The target was an Rha family transcriptional regulator from Enterobacterales.

Target sequence: MTMQSNNIDLMNDKLVDMVFITEFTGLSDKWFYKLISEGKFPKPIKLGRSSRWKESELKEWLYERIEQSRL

Starting nanobody sequence: QVQLQESGGGLVQAGGSLRLSCAASGRTVDLAWMGWFRQAPGKEREFVTAINWKTGFTNYADSVKGRFTISRDNAKNTAYLQMNSLKPEDTAVYYCAGLERVYDDSEEPDFYWGQGTQVTVSS

A model of the two together, with the target as the first chain:
């Protein structure tokens, strides 16, 4: 029996805001908004006036940036 | 160039413990963040844990919460990963990663990581 489809339905468990992102990375919100405008950071999920990102997108972005720094 | 020196890996029996270290060295090291990723054979890399260098705020992957603890020694520019209650599924190459603080909003932050250290957990 396969029970995999429900693991992604808990949006609140996986959504973070810019405050989380800045605390997690130690980088400023201004820097991330610049990256978004340049297409270098994932665009937010818009929930009305609020912006959210998947926590996995943040961690994947970070990994990819570190990987690119090797070259 | 900033260099990350990793140590502490090895072979351990299930239920055992290991402590990984990652020391950043170089000219003027001003860290924003340090953490670990891991990659098991045949699997995608995954985030393990990280610490905000200034505040000490920590984040853990769900799979390691309660078993792994990250800490830092600011004076030595070194992060430590204490891994307790190890399981065979923790077997992976562990990669330390660091992010240097940006002084100017127009500059890209420097990202770097180490060569990785093997952790093998046998039953």
């Amino acid at each position: 029996m396969t029970m995999q489809s429900n693991n992604i339905d808990l949006m609140n468990d996986k959504l973070v805001d810019m405050v989380f992102i800045t605390e997690f990375t130690g980088l400023s919100d201004k820097w991330f908004y610049k990256l978004i405008s340049e297409g270098k950071f994932p665009k937010p999920i818009k929930l009305g006036r609020s912006s959210r990102w998947k926590e996995s997108e943040l961690k994947e972005w970070l990994y990819e940036r570190i990987e690119q720094s090797r070259l | 160039q900033v260099q990350l020196q990793e140590s502490g890996g090895g072979l351990v029996q299930a239920g055992g413990s290991l402590r990984l270290s990652c020391a950043a060295s170089g000219r003027t090291v001003d860290l924003a963040w340090m953490g670990w990723f891991r990659q098991a054979p045949g699997k995608e890399r995954e985030f393990v844990t990280a610490i905000n260098w200034k505040t000490g705020f920590t984040n853990y992957a769900d799979s390691v919460k309660g078993r792994f603890t990250i800490s830092r020694d600011n004076a030595k520019n070194t992060a430590y990963l204490q891994m307790n209650s190890l399981k065979p599924e923790d077997t992976a190459v562990y990669y330390c990663a660091g992010l240097e603080r940006v002084y100017d909003d127009s500059e890209e932050p420097d990202f770097y990581w180490g060569q990785g250290t093997q952790v093998t957990v046998s039953s």

All structures and binding effects described here were predicted by computation, not measured.

The first round made F111->Y in the binder's CDR3 (numbering is sequential along each chain). F111 had rested against target L62, R65 and I66, with a backbone hydrogen bond to S69. Given tyrosine, the binder was predicted to bind better, and it became the template for further mutations. Y111 lay against R65, I66 and S69 and hydrogen-bonded to R65, while binder L99 and D105 gained contacts with target L62 and S28, respectively. Tyrosine probably suited this partly polar site by keeping the ring and adding a hydroxyl.

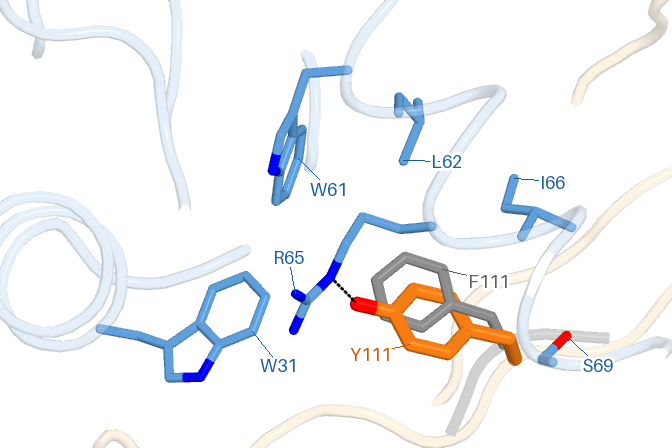
F111->Y near target R65, I66 and S69, with the old side chain gray, the new one orange and target residues blue. Dashes in these pictures mark polar contacts in a single prediction; the text follows the consensus of the predictions, so the two can differ.

Round two combined A32->N, beside target G26, with E108->D, whose glutamate formed a salt bridge to target R65. The modelled binder fell far short of the template. No reliable pose emerged; asparagine may have crowded G26, or the shorter acid may have missed R65.

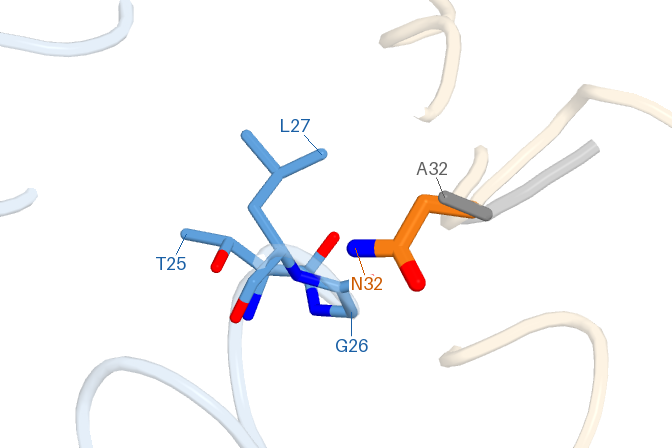
A32->N laid onto the earlier pose, beside target T25, G26 and L27.

Y111->R next replaced the ring lying against target R65, I66 and S69. Versus the template, predicted binding was far worse. The binder could not be placed with confidence, plausibly because a positive charge now faced R65 and the aromatic packing was gone.

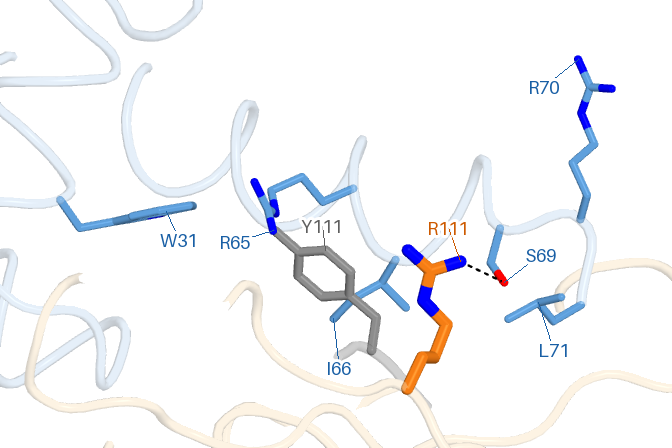
Y111->R with target R65, I66, S69 and R70.

L99->P altered a CDR3 residue touching target L27, L62 and I66. The binder bearing it greatly underperformed the template in the calculations. Its contacts were uncertain, but proline would cover less of this hydrophobic patch and could distort the loop.

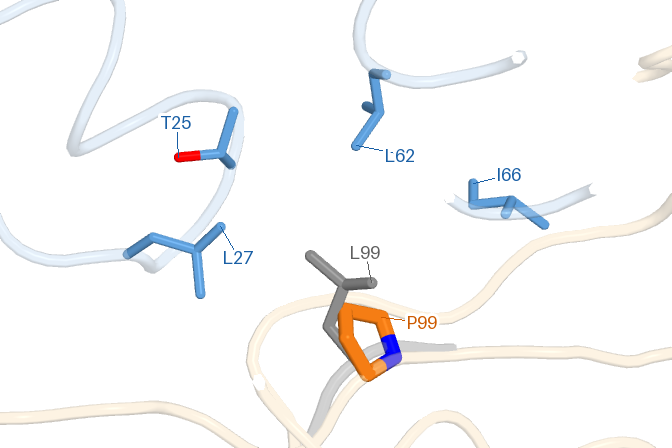
L99->P with target L27, L62 and I66.

Round five paired Y111->E, at the hydrogen bond to target R65, with Y112->F, where the tyrosine only grazed target I66. Computed binding went sharply down. No dependable complex was found. Loss of the ring at 111 was the likelier cause, despite a charge complementary to R65, though neither mutation was tested alone.

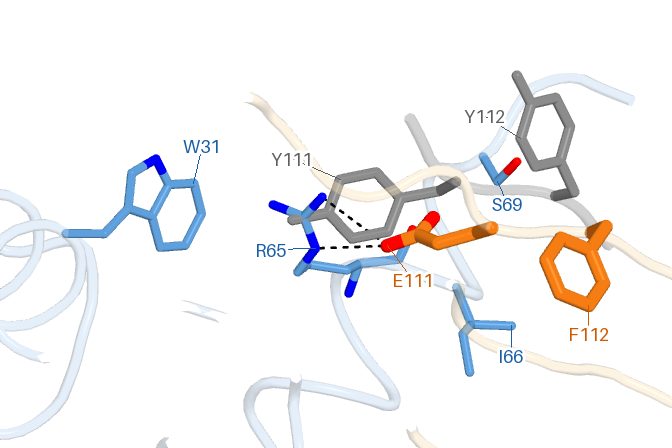
Y111->E and Y112->F with target R65, I66 and S69.

N52->Q lengthened a CDR2 side chain hydrogen-bonded to the backbone of target E23, while Y111->F removed the hydroxyl beside target R65. The variant was dropped, with far weaker predicted binding. Its placement was unresolved. Since the starting design had docked with F111, suspicion fell on glutamine, perhaps too long for the backbone bond.

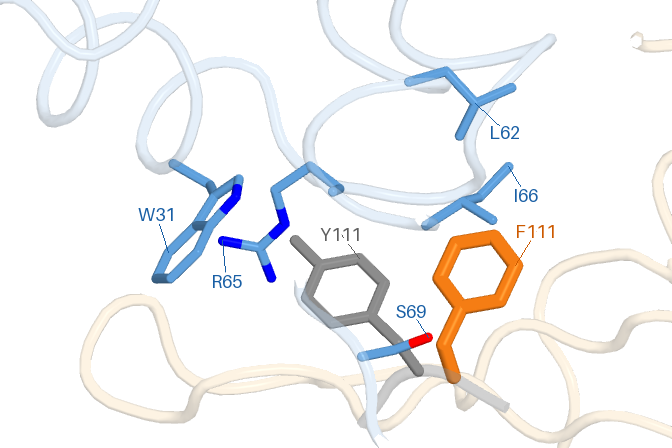
Y111->F with target L62, R65, I66 and S69.

Round seven introduced F57->H and D105->Q. Binder F57 had leaned on target F20, E23 and F24, and D105 had met target S28 through packing and a backbone hydrogen bond. Given both, the binder was expected to bind far worse. With no trustworthy pose, the contacts could not explain the loss.

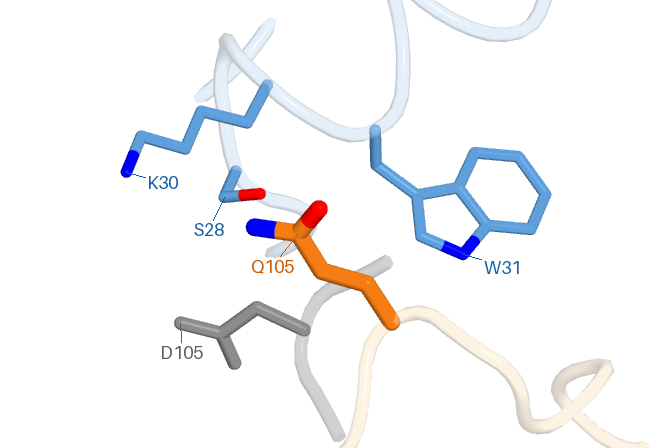
D105->Q with target S28, K30 and W31.

P109->L changed a CDR3 proline nestled against target L27 and W31. The binder with leucine trailed the template badly in prediction. It found no convincing position, suggesting that hydrophobicity alone could not replace proline's compact ring.

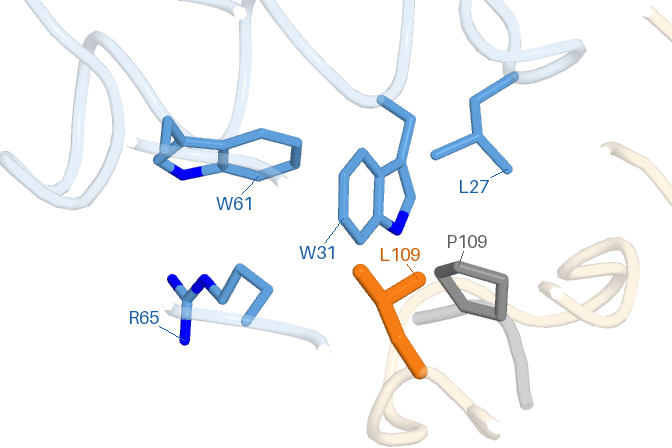
P109->L with target L27, W31 and W61.

P109->Q then offered the same target pair, L27 and W31, a polar side chain. Against the template, modelled binding was much poorer. The pose was again uncertain. That both replacements failed pointed to proline's shape or its restraint of the backbone.

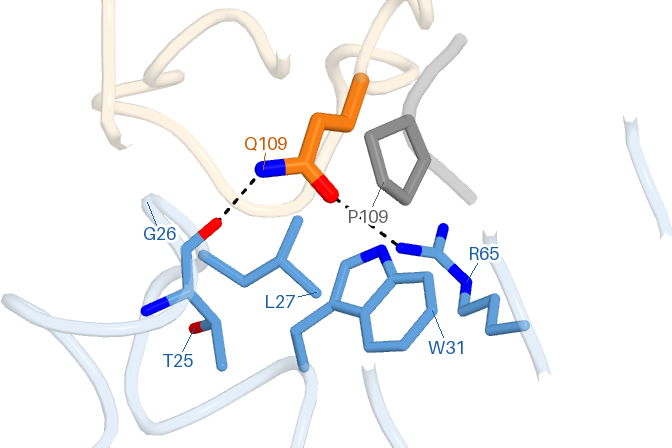
P109->Q with target G26, L27 and W31.

Round ten joined D105->R, at the contact with target S28, to P109->F, against target L27 and W31. The binder bearing them was predicted to perform far below the template. No clear arrangement emerged. Losing proline could have sufficed, as the single mutations suggested, so the effect of arginine remained unknown.

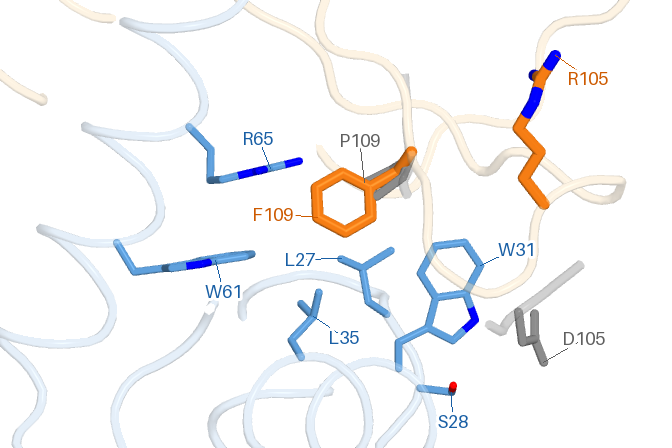
P109->F and D105->R with target L27, S28 and W31.

E108->V exchanged the acid paired with target R65 for a small hydrophobic group. Predicted binding fell steeply. The complex was poorly defined, consistent with the salt bridge helping to anchor CDR3.

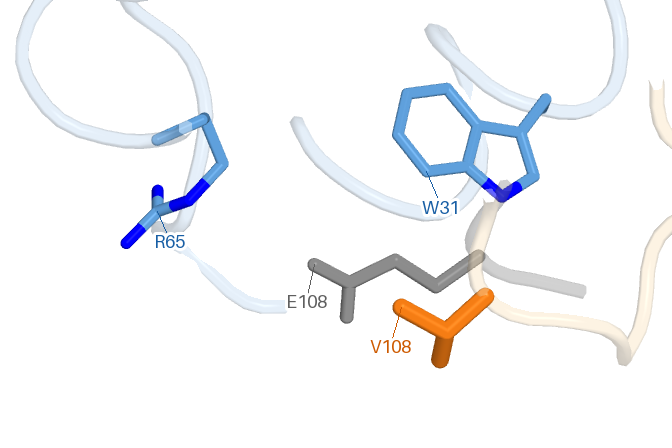
E108->V with target W31 and R65.

Y111->H and Y112->L replaced one tyrosine lying on target R65, I66 and S69 and another that brushed I66. This variant was discarded, its computed binding far weaker. It lacked a credible pose. Histidine may have been too small and polar for position 111, although leucine could have contributed.

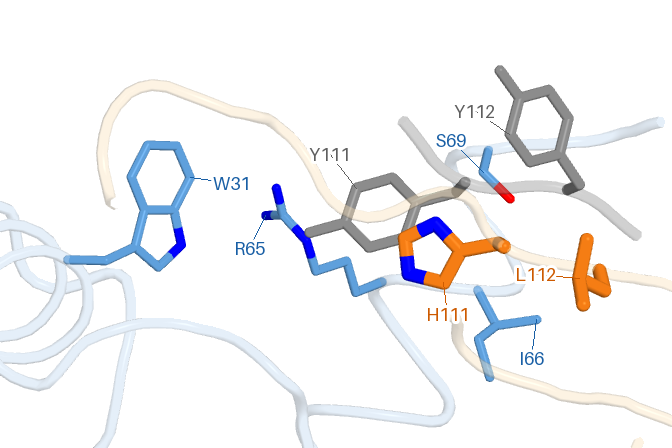
Y111->H and Y112->L with target R65, I66 and S69.

Round thirteen trimmed CDR2 with A50->G and N59->S. A50 had scarcely reached target F24, whereas N59 lay against it and hydrogen-bonded to target E55 and K59. So trimmed, the binder was predicted to bind worse. S59 kept the F24 contact but lost both bonds, probably for want of reach, and G50 made no lasting contact. Elsewhere, binder W33 left target I66, and binder D105 exchanged packing on target S28 for a hydrogen bond.

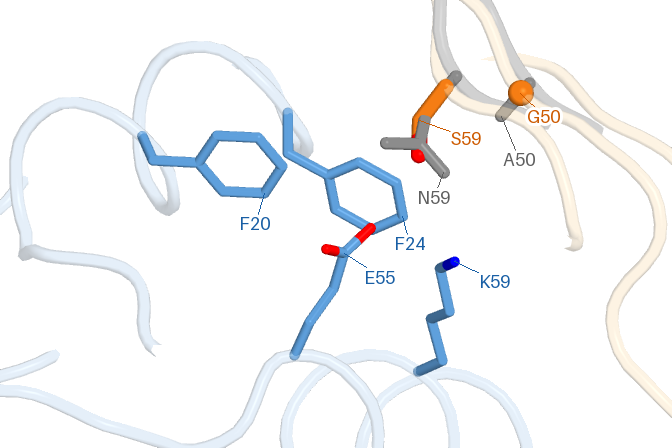
N59->S and A50->G with target F24, E55 and K59.

F57->G removed the ring resting on target F20, E23 and F24, and S106->T enlarged a residue at the fringe of target W31 and K34. The binder with both was predicted to outbind the template and replaced it. G57 only skimmed E23, while T106 met target K30 and made a backbone hydrogen bond to K34. The gain may have come from these CDR3 contacts, from glycine's freedom in CDR2, or from both.

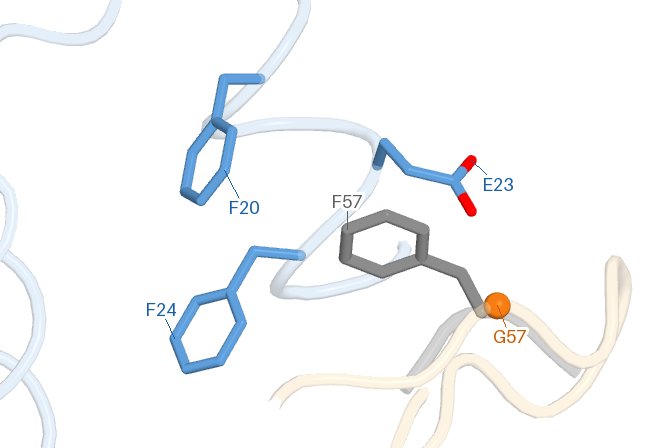
F57->G with target F20, E23 and F24.

Round fifteen brought L99->I, where leucine touched target L27, L62 and I66, and D105->V, beside target S28. Versus the template, computed binding improved, and both were carried forward. I99 retained L27 and L62, and V105 retained S28. Binder W33 and T106 lost their packing on target F24 and K30, respectively, and Y111 lost its hydrogen bond to R65. The contacts therefore did not explain the gain; the beta-branched residues may have steadied the loop.

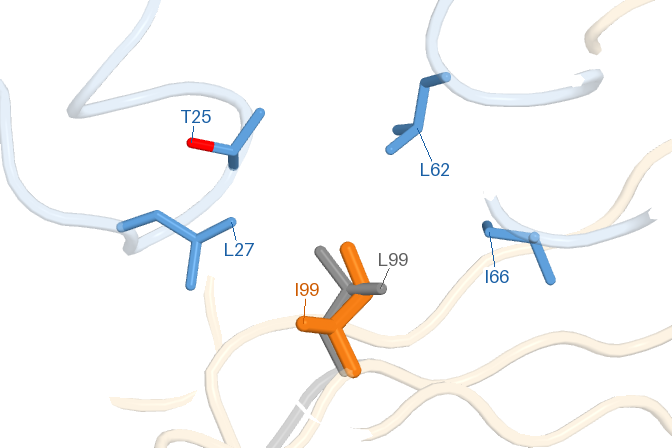
L99->I with target L27, L62 and I66.

I99->F and E108->Y put aromatic rings where isoleucine met target L27 and L62 and where glutamate touched target W31 and paired with R65. The binder bearing them fared far worse than the template in prediction. No secure pose was found; crowding at 99 and loss of the acid were both plausible causes.

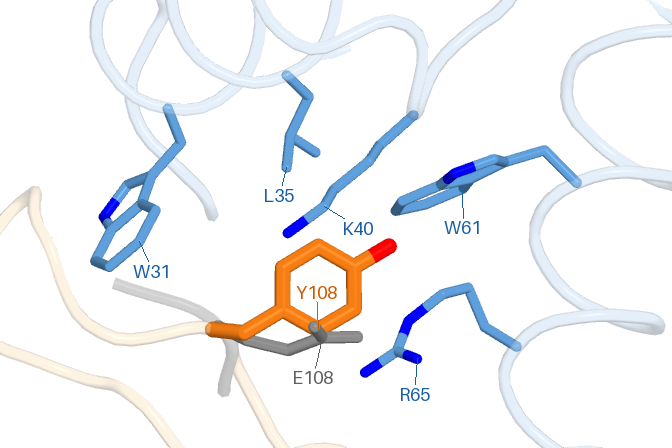
E108->Y with target W31, K40 and R65.

E108->R reversed the charge of the residue contacting target W31 and R65. Expected binding dropped greatly. R108 still lay against W31 but formed no salt bridge, and binder Y111 traded packing on target S69 for a backbone hydrogen bond. Contact with W31 apparently could not make up for the lost charge pair.

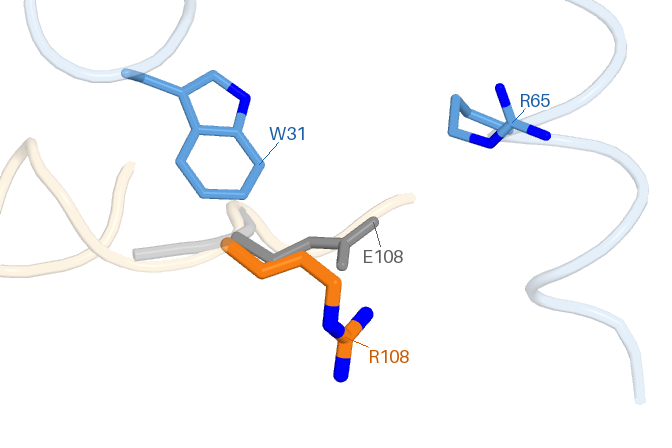
E108->R with target W31 and R65.

A32->P changed the alanine against target G26, and G57->L added bulk where glycine hardly reached target E23. The variant was set aside, with much weaker modelled binding. Its position was indeterminate. Proline may have strained CDR1, or leucine may have cost CDR2 a conformation open to glycine.

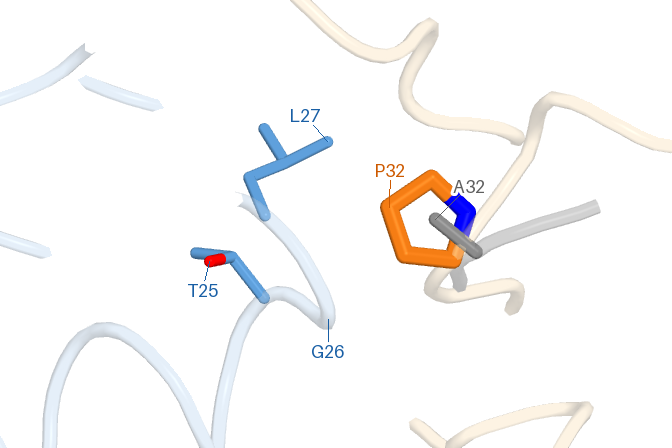
A32->P laid onto the earlier pose, beside target T25, G26 and L27.

The best design was that of round fifteen, carrying F57->G, L99->I, D105->V, S106->T and F111->Y. It was predicted to bind far better than the starting nanobody, with moderate confidence in its interface.

Final sequence: QVQLQESGGGLVQAGGSLRLSCAASGRTVDLAWMGWFRQAPGKEREFVTAINWKTGGTNYADSVKGRFTISRDNAKNTAYLQMNSLKPEDTAVYYCAGIERVYDVTEEPDYYWGQGTQVTVSS

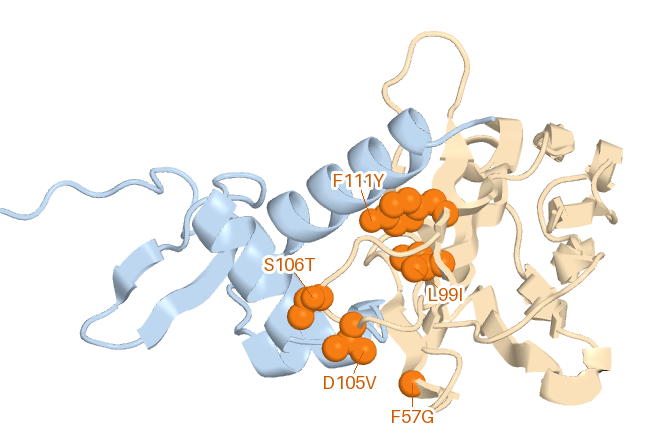
The whole final complex, with the target pale blue, the binder pale orange and side chains that differ from the start as orange spheres.

The predictions favored a binder whose CDR3 fitted closely around target L27, W31, L62, R65 and I66. This meant a branched aliphatic residue at 99, glutamate at 108 to pair with R65, proline at 109 against L27 and W31, and a six-membered aromatic ring at 111, preferably tyrosine. Asparagines at 52 and 59 supplied hydrogen bonds to the backbone of target E23 and to target E55 and K59. Binder W33, F37, F47 and W113 extended the hydrophobic cover, though they were never varied. Glycine at 57, isoleucine at 99, valine at 105 and threonine at 106 were favored only as members of pairs.

The predictions disfavored replacing P109, removing or reversing the charge at 108, and placing proline at 99 or arginine at 111. On the less certain evidence of paired mutations, they also argued against replacing A32, lengthening N52, or shortening N59 or E108.